Redesigning a nanobody against ribonuclease H

The target is ribonuclease H from Panagrolaimus sp. JU765, possibly a single domain of it: MPIFRNRRGRLVGTVWTDGCCYRNGSGNPKAGYGTYWGDEHYLNSYGPLPSSNATNNRAELYAVYYAINQAIDEGVKYLRIRTDSAYVKNIFTDWIYYWENNGWKNARGHPVKNQRLIKEIMELIDEHIDVDFIHILRDSEKENSEADTLAKMGAKQY

The starting nanobody, numbered sequentially like the target, is: QVQLQESGGGLVQAGGSLRLSCKASGITVSNYVMTWYRQAPGKERELVALILRNGTTLTVDSVKGRFTISRDNVQNTVYLEMNNLKPEDTAVYYCNAWDPDTDTDYWGQGTQVTVSS

Structure prediction before any mutation:
């Protein structure tokens, strides 16, 4: 079950997130996010991102942000996020510790991209919910394919 | 020569029910994300309900509990059961078949649903 009570009565959840961004040679990029909680799950969701801000990495982050807010609204206290994004995994398991101590600069001394969204995600985690980021290989889990389909549906809404 | 043929629309009083059908030929409906859209006069087309290739359904909040999408793989047909219809449900309803792997869409011609108060 994607959301269940553990032995201590706390809600635990698992969600697959995905983001996508289409580019074309003449127009604005189109991006979407998807969250897949399981077959027939009422929390399964999708939506677009603003085209002026759209990148694949930002869509992946936004899908995580959206899923965390869904989990908090449901009272989930421990959330596993399964993603095929190495970017998401590396941020929250490694890179953020350096950035907090170096003023949020990348290796070239420039401001880290997507800082505001990353900080908003960290604030939610710090205040409301424990999150475990699980990096999965693309096509290794069928549920990730459904999250991908939802993200693409979100990108169609432009 | 893919074809999606909608049927089952018409005039109904508020509170009534209709069942829309989308019969497909040239494709197998279970290989596509099948979606019902609607478009009211002067408004943009909006998604109403979808069924993923694995059979999972998703319905927008405005029709949740009143509309149900389903799929019959033997008849190669997708349905929209519409209950407790309201005047704001008045629109042309379109069936769509989408292959997310190739980004290929097919559209039906639409069927009119009119809900009178």
């Amino acid at each position: 079950m994607p959301i269940f009570r553990n032995r201590r009565g706390r809600l635990v959840g698992t969600v697959w997130t995905d983001g996508c961004c289409y580019r074309n040679g003449s127009g604005n990029p189109k991006a979407g996010y998807g969250t897949y909680w399981g077959d027939e799950h009422y929390l399964n969701s999708y939506g677009p991102l603003p085209s002026s801000n759209a990148t694949n990495n930002r869509a992946e982050l936004y899908a995580v942000y959206y899923a965390i807010n869904q989990a908090i609204d449901e009272g989930v206290k421990y959330l596993r996020i399964r993603t095929d994004s190495a970017y998401v995994k590396n941020i929250f398991t490694d890179w953020i510790y350096y950035w907090e101590n170096n003023g949020w600069k990348n290796a070239r001394g420039h401001p880290v991209k997507n800082q505001r969204l990353i900080k908003e995600i960290m604030e939610l985690i710090d205040e409301h919910i424990d999150v475990d980021f699980i990096h999965i290989l693309r096509d290794s889990e069928k549920e990730n394919s459904e999250a991908d389909t939802l993200a693409k549906m979100g990108a169609k809404q432009y | 020569q893919v074809q999606l043929q909608e049927s089952g629309g018409g005039l109904v009083q508020a509170g009534g029910s209709l069942r829309l059908s989308c019969k497909a030929s040239g494709i197998t409906v279970s290989n596509y994300v099948m979606t019902w859209y609607r478009q009211a006069p002067g408004k943009e087309r909006e998604l109403v309900a979808l069924i993923l290739r694995n059979g999972t359904t998703l319905t927008v909040d405005s029709v949740k509990g009143r509309f149900t999408i389903s799929r019959d793989n033997v008849q190669n047909t997708v349905y929209l059961e519409m209950n407790n219809l309201k005047p704001e449900d008045t629109a042309v309803y379109y069936c769509n078949a989408w292959d997310p792997d190739t980004d290929t869409d097919y559209w039906g011609q639409g069927t009119q649903v009119t809900v009178s108060s």

Every structure and effect described here comes from computational prediction, and none has been measured.

What happens if the first trial changes the nanobody's Thr56 to His in CDR2 and Trp98 to Gln in CDR3?

Result: The pair is predicted to weaken binding, so the starting design remains the baseline. Trp98 lies against target Lys152, Met153 and Lys156, while Thr56 only grazes the surface. The variant cannot be placed reliably, so the lost aromatic ring is just one possible cause.

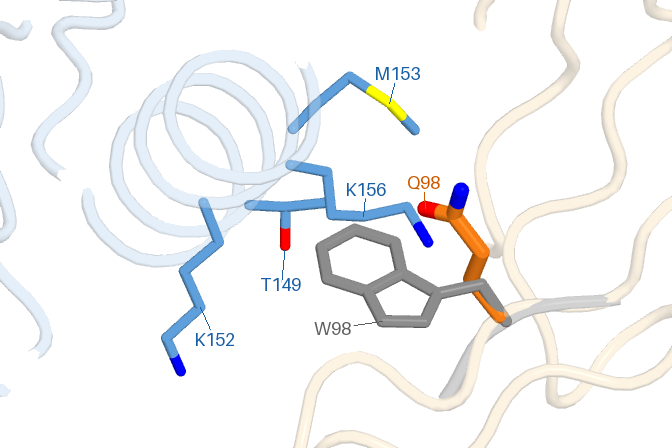
Trp98 to Gln on the earlier pose, near Lys152, Met153 and Lys156, with the old side chain gray, the new orange and target residues blue. Each close-up shows one of several predicted models, with close polar atoms joined by dashes; the discussion ignores those that don't recur across predictions.

How does the nanobody fare with Leu52 to Pro, Thr56 to Val and Asp105 to Pro?

Result: Predicted affinity decreases. The substitutions remove the charge that pairs Asp105 with target Lys156, and the prolines may distort their loops, but there is no dependable pose to check.

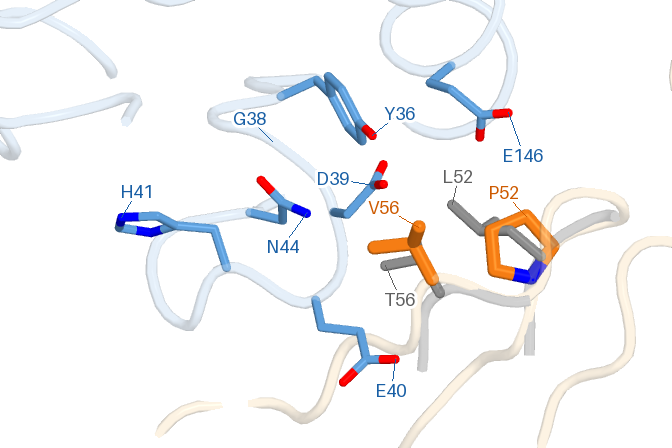
Thr56 to Val and Leu52 to Pro, near target Tyr36, Glu40 and Glu146.

What does Asp103 to Asn, in CDR3, do alone?

Result: It is predicted to strengthen binding greatly and enters the baseline. Asp103 has no stable contact, and Asn103 merely brushes target Tyr22. Elsewhere, Asn54 gains a hydrogen bond to target Glu146, and Thr56 one to target Tyr36. The local contact hardly explains the gain; removing the negative charge may help indirectly.

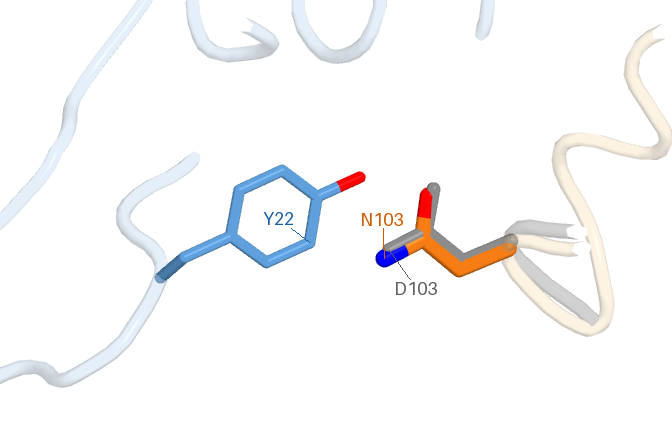
Asp103 to Asn, beside target Tyr22.

What follows from Asn54 to Ile, Gly55 to Tyr and Pro100 to Ala?

Result: This variant is predicted to bind worse. Ile54 touches target Lys142, Ser145 and Glu146, but its nonpolar side chain cannot replace Asn54's hydrogen bonds to target Tyr36, Asp39 and Glu146. Tyr55 meets target Asp39, and the backbone bond at position 100 moves from target Lys152 to Tyr22. The nanobody shifts, and Leu58 leaves target Asn44 and Leu150. The new contacts apparently fail to repay these losses.

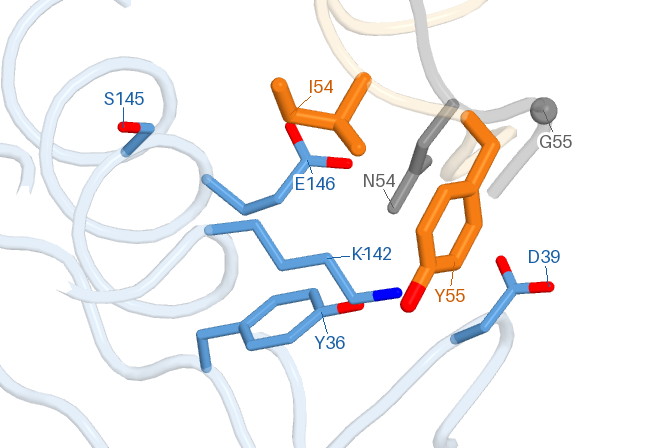
Asn54 to Ile and Gly55 to Tyr, near target Asp39, Lys142 and Glu146.

How about Thr56 to Leu with Pro100 to Phe?

Result: Predicted affinity decreases sharply, and no reliable pose emerges. Leucine lacks the hydroxyl with which Thr56 bonds to target Tyr36 and the Glu40 backbone. Phenylalanine may also crowd the spot where Pro100 meets target Thr149 and Lys152.

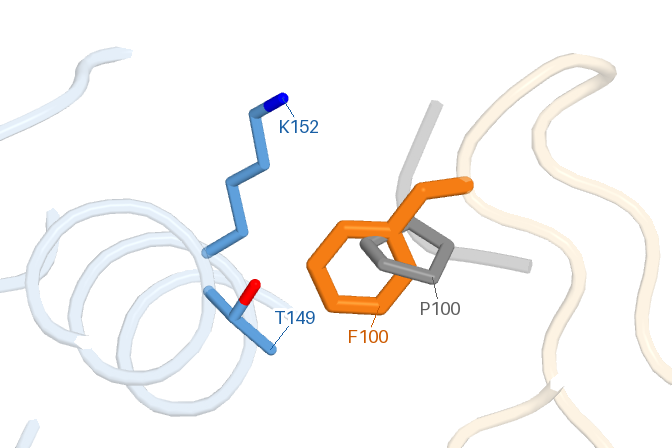
Pro100 to Phe on the earlier pose, beside target Thr149 and Lys152.

What comes of Leu50 to Phe, Asn54 to Ser and Trp98 to Met?

Result: Together they are predicted to strengthen binding, and all are kept. In CDR2, Phe50 retains leucine's contacts with target Tyr46 and Met153 and adds Leu150, plausibly filling this hydrophobic patch better. Ser54 bonds only to target Glu146, and Met98 holds target Met153 and Lys156 but loses Lys152. Leu52 settles against target Glu146 and Thr149, while Arg53 and Thr56 lose hydrogen bonds. No single substitution can take the credit.

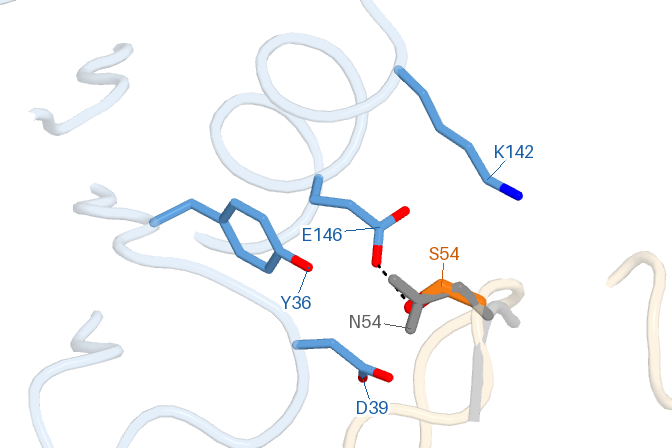
Asn54 to Ser, near target Tyr36, Asp39 and Glu146.

Where do Ser54 to Asn, Pro100 to Tyr and Asn103 to Glu lead?

Result: The variant is predicted to bind far worse. Asn54 bonds to target Tyr36 instead of Glu146, Tyr100 trades the backbone bond to target Lys152 for a bond to Asp148, and Glu103 forms a salt bridge with that lysine. These reasonable-looking contacts do not explain the loss, although restoring a negative charge at 103 may contribute.

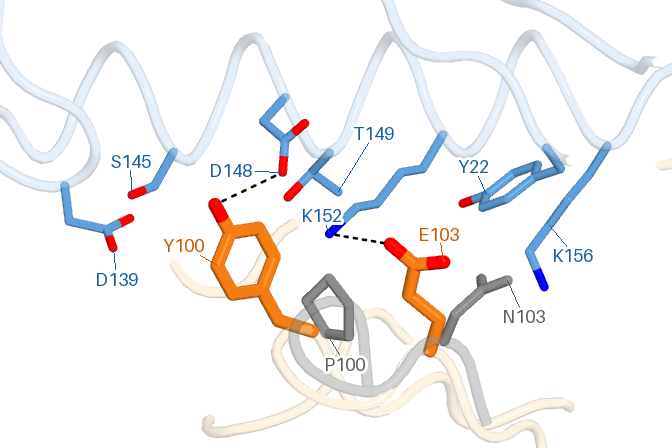
Pro100 to Tyr and Asn103 to Glu, near target Tyr22, Asp148 and Lys152.

What is the effect of Arg53 to Asn, Thr56 to Lys and Pro100 to Ser?

Result: They are predicted to weaken binding severely. In the baseline, Arg53 only skims target Thr149, but Thr56 bonds to target Asp39 and the Glu40 backbone. A long lysine may not fit there despite its complementary charge, and serine may loosen CDR3. Without a trustworthy pose, both ideas remain guesses.

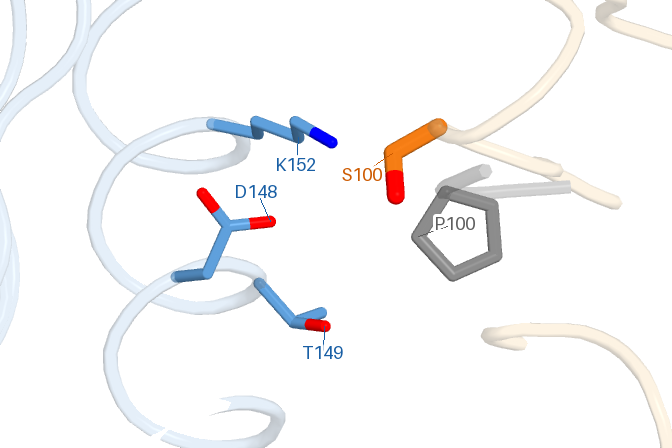
Pro100 to Ser on the earlier pose, near target Thr149 and Lys152.

What if Ser54 to Asn comes with Asn103 to Gln?

Result: Predicted affinity is about unchanged, and the baseline stays. Asn54 bonds to target Tyr36 and Asp39, while Gln103 rests against target Lys152 instead of Tyr22. Since Asn54 is tolerated here, the large loss when it accompanies Tyr100 and Glu103 probably comes from one or both of those.

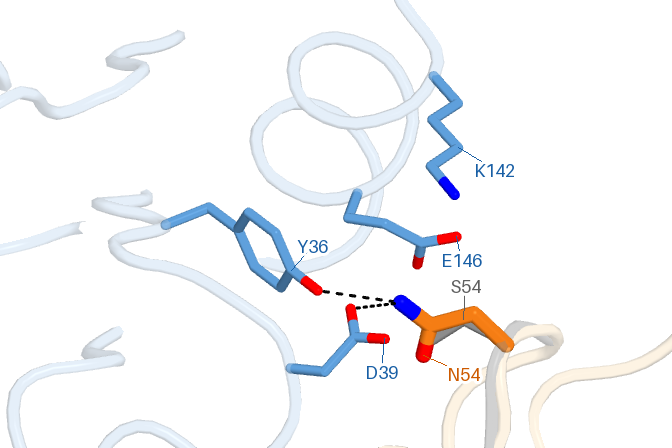
Ser54 to Asn, near target Tyr36, Asp39 and Glu146.

How do Thr57 to Arg, in CDR2, and Pro100 to Val fare?

Result: Predicted affinity increases, and both join the baseline. Arg57 keeps the backbone bond to target Glu40 and replaces threonine's side-chain hydrogen bond with a salt bridge. Val100 preserves the backbone bond to target Lys152. Charge pairing is an appealing explanation, though this trial does not isolate it.

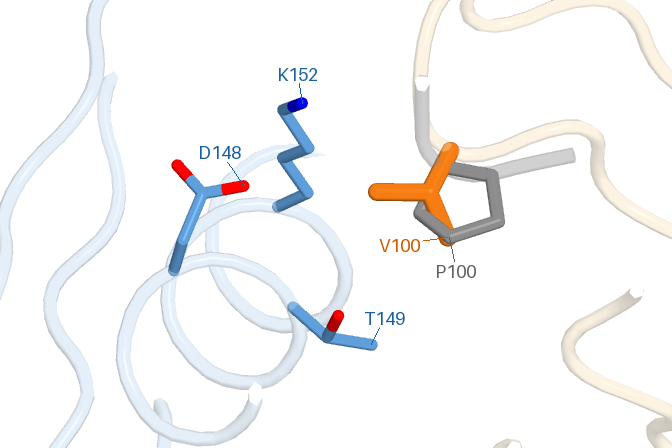
Pro100 to Val, near target Thr149 and Lys152.

What do Ser54 to Ala and Asn103 to Leu do?

Result: The variant is predicted to bind about equally well and is not kept. Ala54 gives up the hydrogen bond to target Glu146, and Thr56 loses its bond to the target's Glu40 backbone. Leu103 touches target Lys152 as well as Tyr22. Either these effects cancel or each matters little.

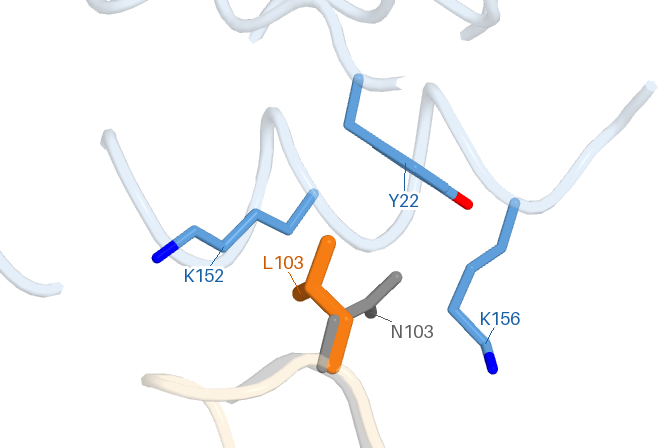
Asn103 to Leu, near target Tyr22 and Lys152.

What happens with Phe50 to Leu and Thr56 to Ser?

Result: The pair is predicted to weaken binding greatly, leaving the pose uncertain. Leucine offers less surface to target Tyr46, Leu150 and Met153. Serine keeps a hydroxyl but lacks the methyl group that may orient Thr56 toward target Asp39 and Glu40. Even conservative substitutions can be costly together.

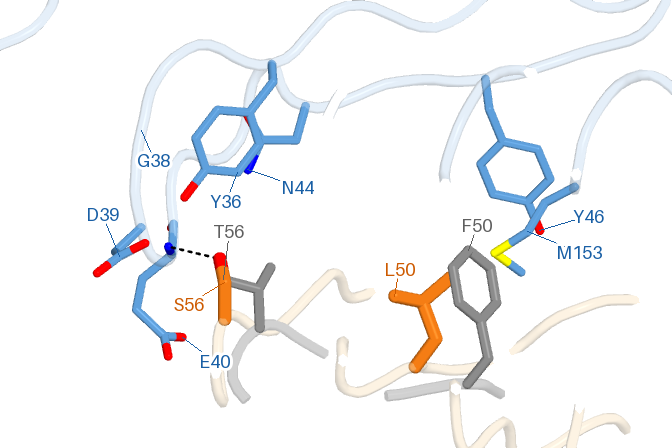
Thr56 to Ser and Phe50 to Leu, near target Asp39, Glu40, Tyr46 and Met153.

And Phe50 to His with Gly55 to Glu?

Result: Predicted affinity decreases steeply, with no convincing placement. Histidine brings a polar ring to Phe50's hydrophobic patch, and glutamate adds negative charge where Gly55 approaches target Glu40. Either could be responsible.

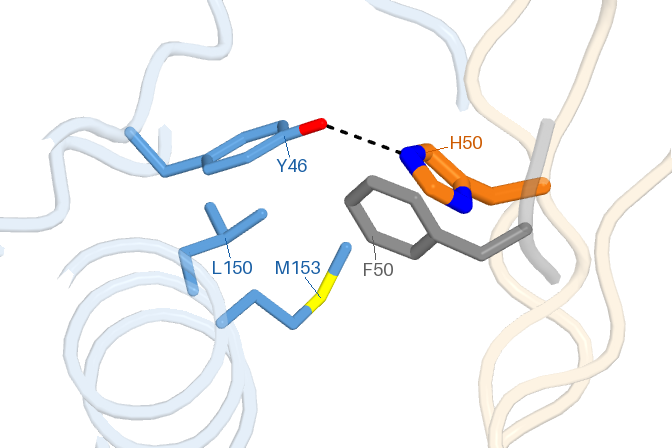
Phe50 to His, near target Tyr46, Leu150 and Met153.

What if Phe50 to His is paired with Leu52 to Pro?

Result: This design is predicted to bind much worse, and its pose is unresolved. Baseline Leu52 lies along target Glu146, Thr149 and Leu150, so both substitutions may disturb the hold on the same helix. Their shares cannot be separated.

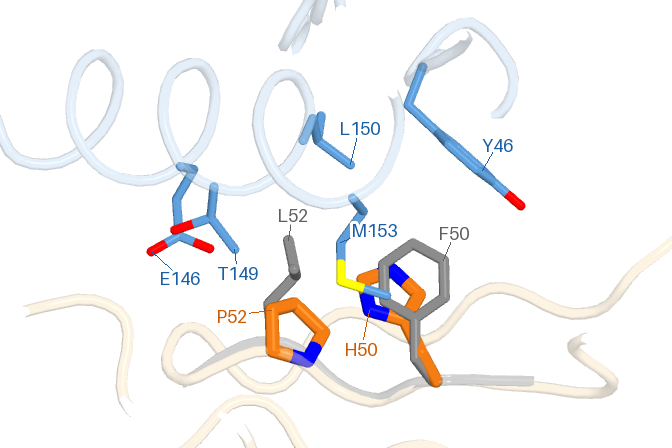
Phe50 to His and Leu52 to Pro on the earlier pose, near target Tyr46, Thr149 and Leu150.

What does Arg57 to Asp do by itself?

Result: It is predicted to weaken binding greatly. The salt bridge with target Glu40 gives way to neighboring negative charges, which probably repel. Thr56 also loses its bond to target Asp39, and Leu58 its contact with target Asn44.

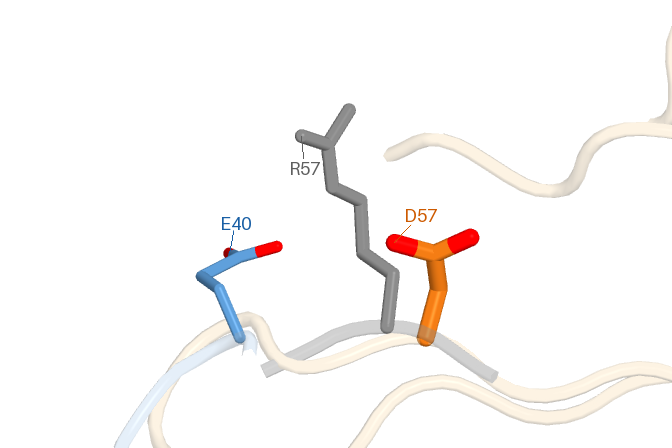
Arg57 to Asp, beside target Glu40.

How does the design respond to Val33 to Pro and Thr35 to Ser in CDR1, with Leu58 to Met in CDR2?

Result: It is predicted to bind better and becomes the baseline. Pro33 rests against target Thr149, which valine only brushes, while Ser35 stays marginal. Met58 keeps leucine's contacts with target Asn44, Tyr46 and Leu150. Framework Leu47 gains contact with target Tyr46, Met153 and Gln157, though Met98 leaves target Lys156. A closer overall fit may explain the joint gain.

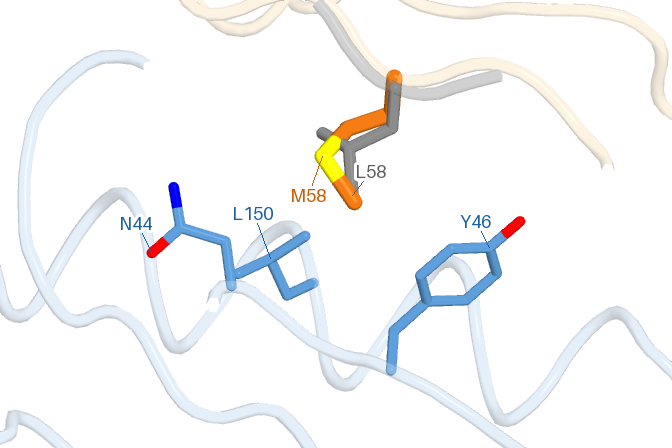
Leu58 to Met, near target Asn44, Tyr46 and Leu150.

This is the best design overall, predicted to bind far better than the start: QVQLQESGGGLVQAGGSLRLSCKASGITVSNYPMSWYRQAPGKERELVAFILRSGTRMTVDSVKGRFTISRDNVQNTVYLEMNNLKPEDTAVYYCNAMDVDTNTDYWGQGTQVTVSS

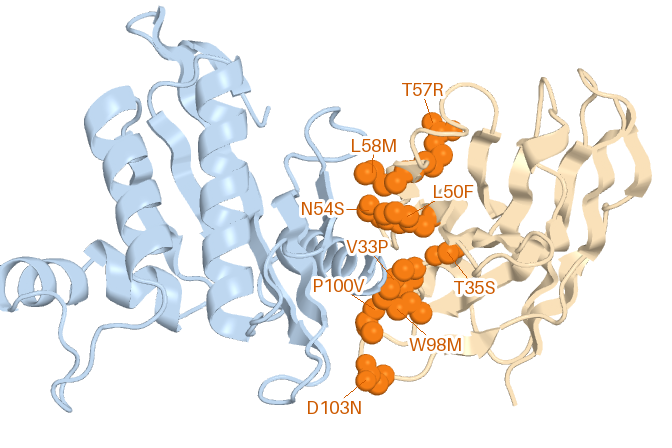
The final complex, with the target pale blue, the nanobody pale orange and side chains that differ from the start as orange spheres.

The predictions favor hydrophobic side chains over target Tyr46, Leu150 and Met153, supplied by nanobody Leu47, Phe50, Leu52, Met58 and Met98, with Pro33 against nearby target Thr149. At the target's acidic Asp39 and Glu40, they favor a hydrogen-bonding Thr56 and a positive Arg57. Nanobody Arg53 and Ser54 add hydrogen bonds to the target helix, though position 54 appears to accept asparagine or alanine too.

In CDR3, the favored pattern is a compact Val100 whose backbone bonds to target Lys152, an uncharged residue at 103, and an acidic Asp105 opposite target Lys156.

The clearest thing to avoid is aspartate at nanobody position 57 or 103, each tested alone. The predictions also disfavor replacing Phe50 or Thr56, proline at 52 and an aromatic ring at 100, though those warnings rest on combined substitutions.